# Designing a minibinder against a Lysinibacillus RCK domain protein

The target was an RCK C-terminal domain-containing protein from Lysinibacillus.

Target sequence: MQDLEIVEASKGSGVIIKSYEMAARFVRQFQDVQSVHELQNELLISIQKQQQELLHLQEKTKQLISRTEHFRSVNPFIPYQIEMTADSPCIHHTLQELNFWQNTSSTIVGIRRGNELLLSPGPYASIEEGDIIYFIGNDESLGRVQSFLYPN

Starting binder sequence: SNEDRAQAIYISFVKILKRLIKKNGKKNAEEIFLEVFAAFLEALEKVLPDEEQKEQKLKAFAVSYFLILKQ

Backbone model:
């Protein structure tokens, strides 16, 4: 399936070569970063299960997460995240109503709601209190998204 | 607008990617991703003239791929 479909879909030779090179680059960069992020999450969960016994393990985990947040800021393939609270006037509005992409120049890749991830939410998906919004953008995107979601 | 079409294309291709990976298994996921990525890039080139905006959607698509794998 893939070999034949790749050949048939790839009649524009320059687009196809560029596409595979870009895809391979994105995959490699993302995989390097994701393995660190996964390890941190596993450590955090483990410490939380032991939390009635020791407070120092939780503090060391928070320090590790903080260092990973710095690592995220230098790698463009780690999505930014922001938590939604009741203070935001955007609560209960759909992404279409908010015109999020045009107002922030950012792309939402997912919304975590409780234990579920709403992958690439459509225009009718709403933002609710407690959601964690994962998004991709440029160097200024976090500031623009923060200002849009939490205007003063 | 071209930006609204690009957003719809991104959402649609992520849904296609997720469906294909579920049907064919994670062992084939990278080959599926490369095929769908090429089609996605071709579709984006028709509606987004700005290279920065295209690159942002391509990055978002790659991140979506890894989010699919972690589910």
């Amino acid at each position: 399936m893939q070999d034949l479909e790749i050949v048939e879909a790839s009649k524009g030779s320059g687009v196809i070569i560029k596409s595979y090179e870009m895809a391979a680059r994105f995959v490699r960069q993302f995989q390097d970063v994701q393995s660190v992020h996964e390890l941190q999450n596993e450590l955090l969960i483990s410490i939380q299960k032991q939390q009635q016994e020791l407070l120092h393990l939780q503090e060391k985990t928070k320090q590790l997460i903080s260092r990973t947040e710095h690592f995220r800021s230098v790698n463009p393939f780690i999505p930014y995240q922001i938590e939604m609270t009741a203070d935001s006037p955007c609560i209960h509005h759909t992404l279409q109503e908010l015109n999020f992409w045009q107002n922030t120049s950012s792309t939402i890749v997912g919304i975590r709601r409780g234990n579920e991830l709403l992958l690439s939410p459509g225009p009718y998906a709403s933002i609710e209190e407690g959601d964690i919004i994962y998004f991709i953008g440029n160097d200024e995107s976090l500031g623009r998204v923060q200002s849009f979601l939490y205007p003063n | 607008s071209n930006e609204d079409r690009a957003q719809a294309i991104y959402i649609s291709f992520v849904k296609i990617l997720k469906r294909l990976i579920k049907k064919n298994g994670k062992k084939n996921a990278e080959e599926i991703f490369l095929e769908v990525f090429a089609a996605f890039l071709e579709a984006l080139e028709k509606v987004l003239p700005d290279e920065e905006q295209k690159e942002q959607k391509l990055k978002a698509f790659a991140v979506s791929y890894f989010l699919i794998l972690k589910q």

All structures and outcomes described here were computed, and none was measured in an experiment.

## Helix 3 and its flanks

The first design changed the binder by Glu35→Tyr + Glu45→Thr + Gln71→Tyr, and predicted affinity stayed about level. Gln71, at the binder's tip, had only grazed target Leu117. In a shifted pose, Tyr71 lay against that leucine and hydrogen-bonded to target Arg112, while the two helix 2 positions stayed out of steady contact. The added contacts brought no net gain, so the starting binder remained the running best.

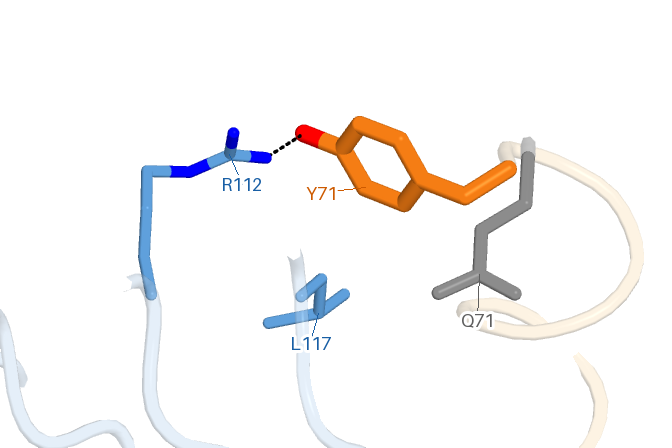
Gln71→Tyr beside target Arg112 and Leu117, with the old side chain gray, the new one orange and target residues blue. In every panel, a dashed line is a polar contact in that particular model; the text follows the consensus of the predictions, so the two can differ.

Glu3→Ser + Glu51→Asp + Ser64→Gly was predicted to weaken binding. Glu3 in helix 1 had rested on target Trp101, Ser64 in helix 3 had brushed target Val109 and Leu119, and Glu51 had no steady partner. The variant could not be placed reliably on the target. Glycine may have loosened helix 3, though the changes could not be separated.

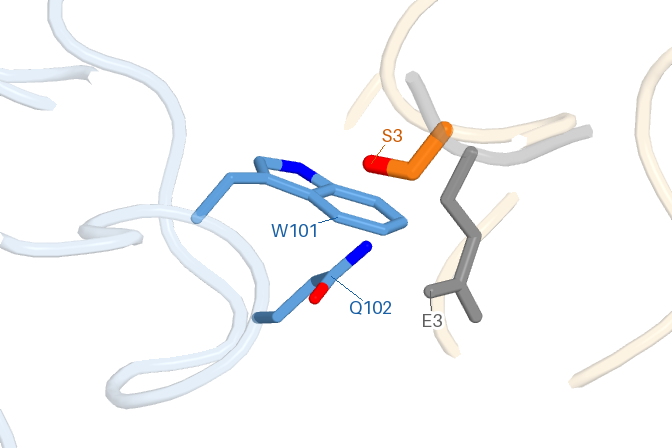
Glu3→Ser near target Trp101 and Gln102.

Predicted affinity fell with Tyr10→Phe + Ala38→Gly + Gln53→Asn + Val63→Ile, and the binding pose became uncertain. Tyr10 had lain on target Thr107 and Ser120, Gln53 on target Trp101, and Val63 among target Phe77, Pro79, Val109 and Ile136. Isoleucine may have crowded that last site, but the lost hydroxyl, the shorter amide or the glycine in helix 2 could also have mattered.

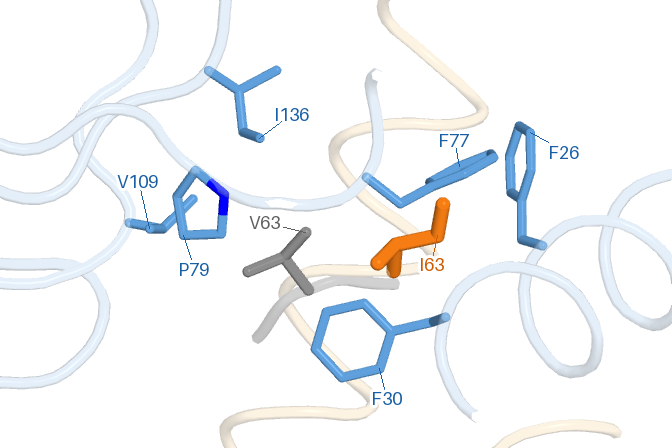
Val63→Ile with target Phe77, Pro79, Val109 and Ile136 among the residues drawn.

Phe37→Ala + Gln56→His + Leu58→Arg lowered predicted affinity and gave no dependable pose. Of these, only Gln56 had held steady contact, hydrogen-bonding to target Thr107 and the backbone of Ser105 and Thr107, and lying against target Ile136 and Gly137. A rigid histidine ring might not have reached the same partners, and removing two hydrophobic side chains might have disturbed the binder's fold.

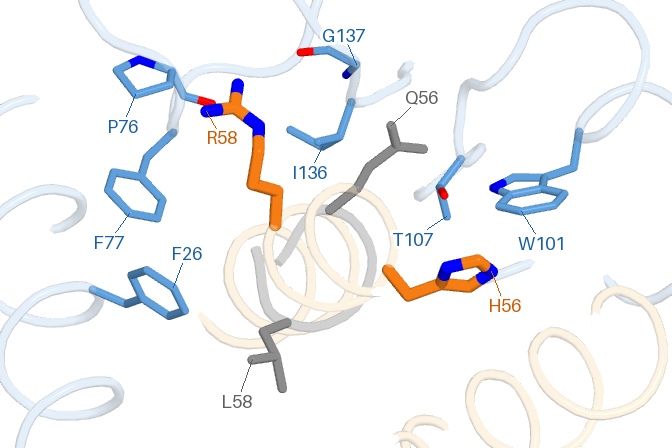
Gln56→His + Leu58→Arg near target Phe77, Trp101, Thr107 and Ile136.

With Leu41→Glu + Lys57→Ala + Ala62→Arg + Phe66→Arg, predicted affinity dropped and the complex was poorly defined. Alanine could not make Lys57's hydrogen bond to target Thr107. The other positions had no steady contacts, so any effect from their new charges was hard to assign. The starting binder was still the running best.

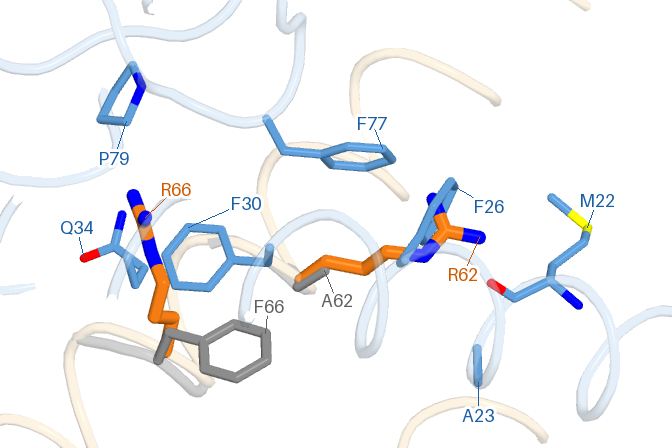
Phe66→Arg + Ala62→Arg near target Phe26, Phe30, Phe77 and Pro79.

Phe37→Tyr + Val63→Thr was predicted to strengthen binding and became the running best. Threonine, similar in shape to valine but polar, kept target Pro79 and Val109 while losing Phe77 and Ile136. The pose shifted, bringing binder Tyr37, Phe33 and Ala62 against target Phe71 and giving binder Tyr10 a hydrogen bond to target Ser120. The gain may have come from this reseating, and neither change could be credited alone.

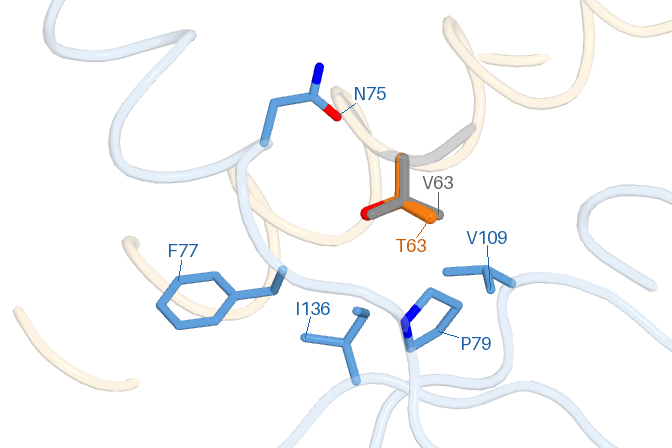
Val63→Thr among target Asn75, Phe77, Pro79, Val109 and Ile136.

## The strands around target Thr107 and Leu119

Predicted affinity fell sharply for Gln56→Lys + Ala60→Gly, which had no reliable pose. Lysine can donate hydrogen bonds but cannot accept them as Gln56's amide could. Glycine removed the methyl group that had sat on target Thr107 and Ile136, and probably made helix 3 less stable at the heart of the interface.

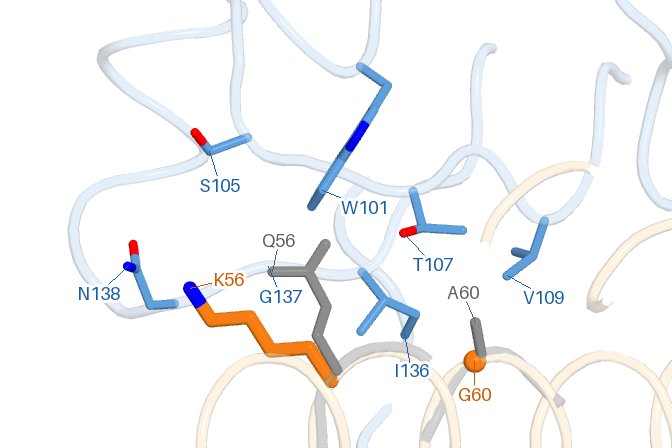
Gln56→Lys + Ala60→Gly facing target Ser105, Thr107, Ile136 and Gly137.

Leu34→Glu + Leu67→Met raised predicted affinity, and both changes were carried forward. Met67 kept leucine's contacts with target Val109, Leu117 and Leu119 and also reached Tyr134, suggesting that a flexible hydrophobic chain suited this patch. Position 34 gave up a glancing contact with target Thr68. As the pose moved, binder Ala62 met target Phe77 and binder Phe33 left target Phe71.

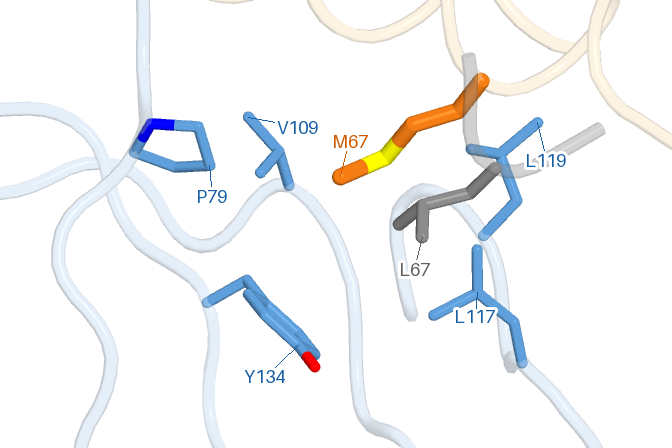
Leu67→Met beside target Val109, Leu117, Leu119 and Tyr134.

Lys57→Thr + Ala60→Lys was predicted to weaken binding greatly, leaving no trustworthy pose. Threonine was probably too short to reproduce Lys57's hydrogen bond to target Thr107. Meanwhile, a long charged chain had to fit where Ala60 had nestled against target Thr107 and Ile136, which likely caused crowding.

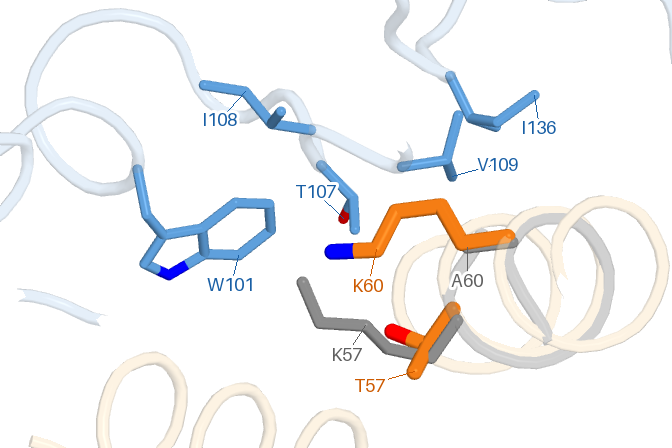
Ala60→Lys + Lys57→Thr near target Trp101, Thr107, Val109 and Ile136.

A large fall in predicted affinity followed Glu51→Trp + Phe66→Arg, and the binder's placement was uncertain. Glu51 had no steady partner, whereas Phe66 had by now settled against target Asn75. Both designs containing Arg66 had lost ground, hinting that this loop preferred an uncharged ring, although neither tested that change alone.

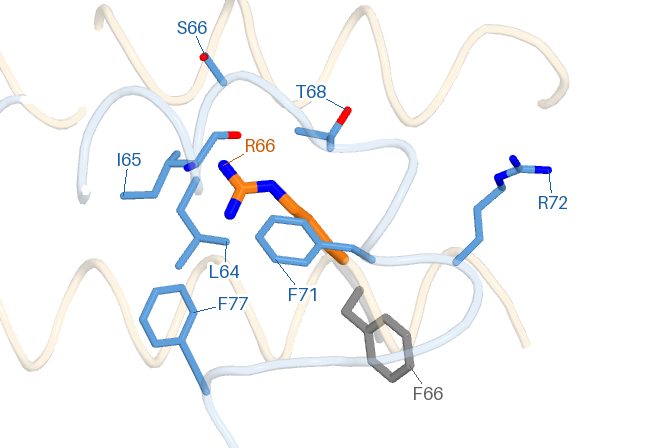
Phe66→Arg near target Thr68, Phe71, Arg72 and Phe77.

For Tyr10→Glu + Val14→Asp, predicted affinity dropped steeply and no convincing pose emerged. Tyr10 had covered target Thr107 and Ser120 and hydrogen-bonded to the serine, while Val14 had touched target Leu119 and Ser120. Two carboxylates on this face of helix 1 would probably have shed water without finding compensating charges.

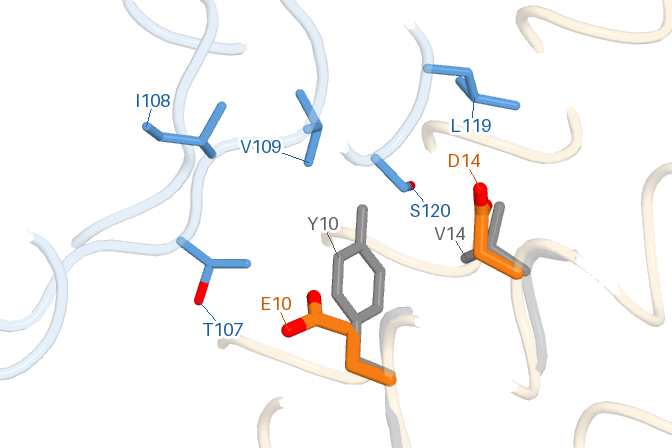
Tyr10→Glu + Val14→Asp facing target Thr107, Leu119 and Ser120.

Asp4→Leu + Glu30→Asn + Gln56→Leu + Met67→Lys cut predicted affinity heavily and left the pose unresolved. Asp4 and Glu30 had only skimmed target Gln102 and Ser66, respectively. Leucine removed Gln56's hydrogen bonding, and lysine brought a charge to the hydrophobic patch around target Leu117 and Leu119. The latter was a plausible cause, but was not isolated.

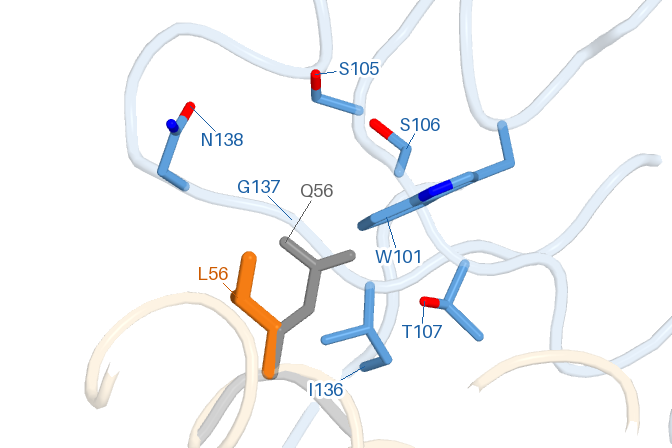
Gln56→Leu near target Ser105, Thr107, Ile136 and Gly137.

## Target Trp101, Ile136 and the Phe77 loop

Glu3→Gln + Tyr10→Phe + Gln56→Ile + Thr63→Val was predicted to weaken binding. Gln3 still touched target Trp101, but Phe10, lacking a hydroxyl, lost target Ser120 and kept only Thr107. Ile56 lay on target Ile136 and Gly137 without glutamine's hydrogen bonds. Val63 added target Phe77 and Ile136 to its Pro79 contact. In the shifted pose, binder Lys57 reached target Trp101 and binder Ala62 left target Phe77. The extra packing apparently did not make up for the losses.

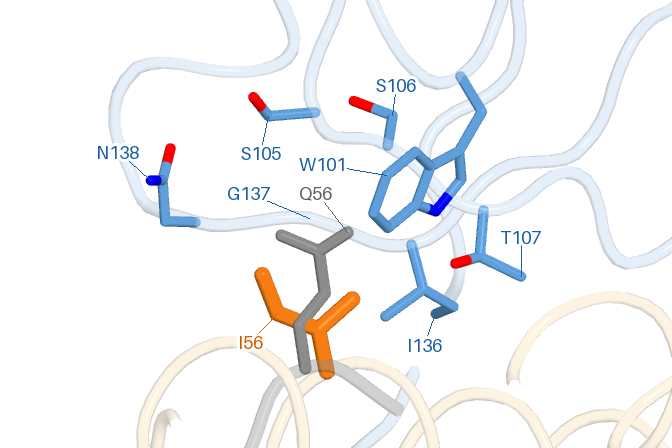
Gln56→Ile beside target Trp101, Thr107, Ile136 and Gly137.

Predicted affinity rose with Glu3→Ala + Gln56→Ile + Ala62→Val, which became the running best. Ala3 stayed on target Trp101 and Val62 on target Phe77, while Ile56 again packed without hydrogen bonding. The pose shifted so that binder Thr63 hydrogen-bonded to target Asn75 and binder Phe66 met target Ser73 and Val74. Gln56's hydrogen bonds were therefore dispensable in this setting, and the previous design's fall may have owed more to its other changes.

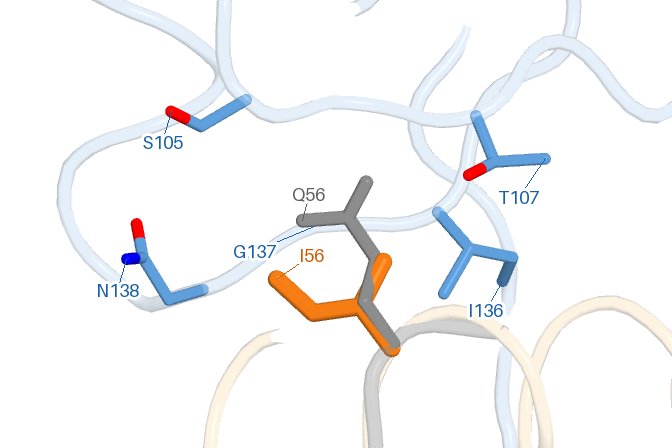
Gln56→Ile with target Ser105, Thr107, Ile136, Gly137 and Asn138.

Tyr10→Lys + Lys23→Leu + Met67→Tyr was predicted to bind far more weakly and had no well-defined pose. Lys23 had made no steady contact, but the other changes altered two anchors. Lysine lacked the ring and hydroxyl that Tyr10 presented to target Thr107 and Ser120. A stiff tyrosine may also have fitted poorly where Met67 lay among target Val109, Leu117, Leu119 and Tyr134.

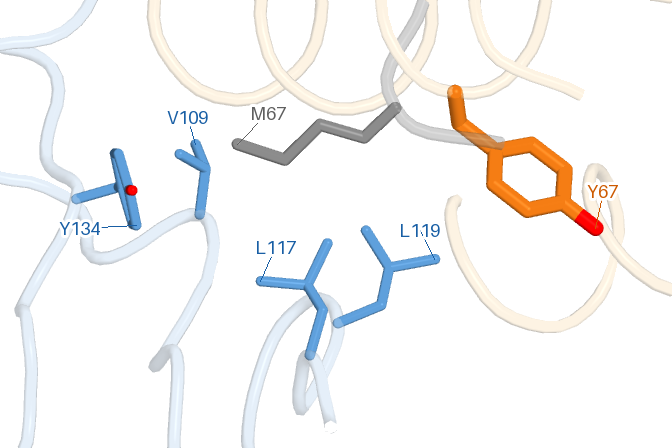
Met67→Tyr among target Val109, Leu117, Leu119 and Tyr134.

Phe13→Asn + Tyr37→Arg + Leu41→Asn + Ile56→Asn increased predicted affinity and took over as the running best. Positions 13, 37 and 41 had no steady target contact before or after. Where isoleucine had only packed, Asn56 hydrogen-bonded to target Thr107 and the backbone of Ile136, and touched target Trp101. The short amide seemed well matched to this site, though it was not tested alone. The pose also shifted, costing binder Glu52 its hydrogen bond to target Asn138, binder Thr63 its contact with target Val109, and binder Met67 its contact with target Tyr134.

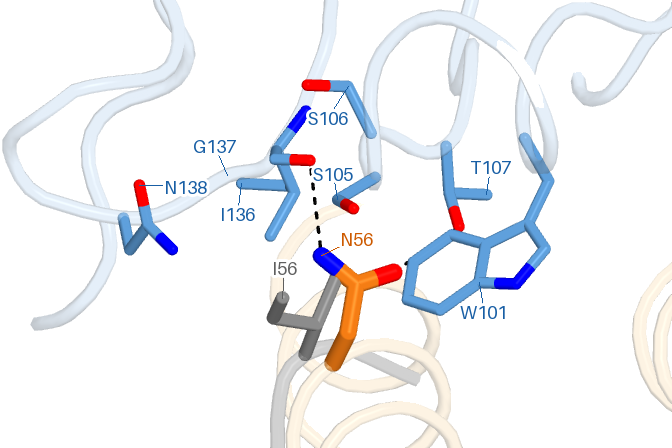
Ile56→Asn beside target Trp101, Thr107 and Ile136.

Glu30→Arg + Val62→Tyr brought a large drop in predicted affinity, with no reliable pose. Glu30 had no steady partner, while Val62 had sat against target Pro76 and Phe77. Tyrosine may have been too bulky there, consistent with the earlier fall of the design containing Arg62, though the charge reversal at position 30 could have contributed.

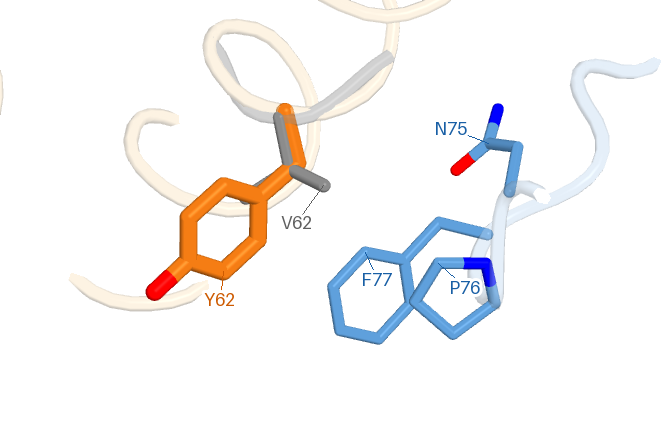
Val62→Tyr next to target Asn75, Pro76 and Phe77.

## What the target wants from a binder

The best design overall was the one that introduced Asn56. It had a confidently modelled interface and far higher predicted affinity than the start. Relative to the starting binder, it carried Glu3→Ala + Phe13→Asn + Leu34→Glu + Phe37→Arg + Leu41→Asn + Gln56→Asn + Ala62→Val + Val63→Thr + Leu67→Met.

Its sequence: SNADRAQAIYISNVKILKRLIKKNGKKNAEEIFEEVRAAFNEALEKVLPDEEQKENKLKAFVTSYFMILKQ

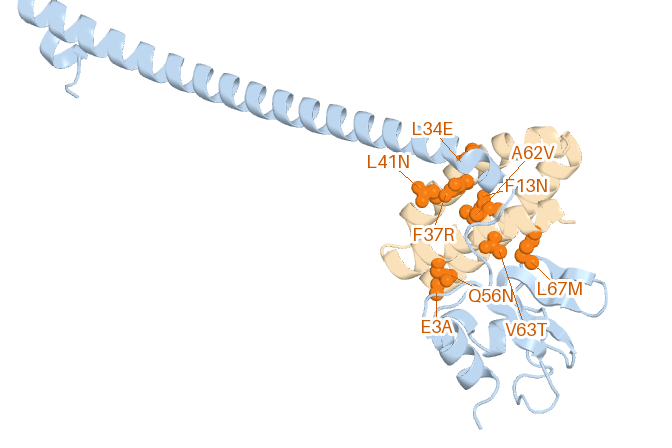
The whole complex, with the target pale blue, the binder pale orange and side chains that differ from the start shown as orange spheres.

The predictions favored an interface carried by binder helix 3 and supported by helix 1. Around target Thr107, they favored hydrogen bonds from binder Asn56 and Lys57, with a small Ala60 between target Thr107 and Ile136 and binder Gln53 on target Trp101. Position 56 also tolerated glutamine or isoleucine.

Along the target loop from Ser73 to Pro79, they favored a compact hydrophobic Val62, an aromatic Phe66 and a small polar Thr63, which in the best design hydrogen-bonded to the backbone of target Phe77. Binder Lys59 also lay against that phenylalanine. The patch formed by target Val109, Leu117 and Leu119 suited a flexible, nonpolar Met67, with binder Val14 and Ile68 also covering Leu119. Target Ser120 was met by hydroxyls from binder Tyr10 and Ser64.

Because changes always came in groups, the cautions were inferences. The predictions disfavored designs that replaced Tyr10 or Lys57, put charges at 14, 66 or 67, placed large side chains at 60 or 62 or tyrosine at 67, or introduced glycine into the binder's helices.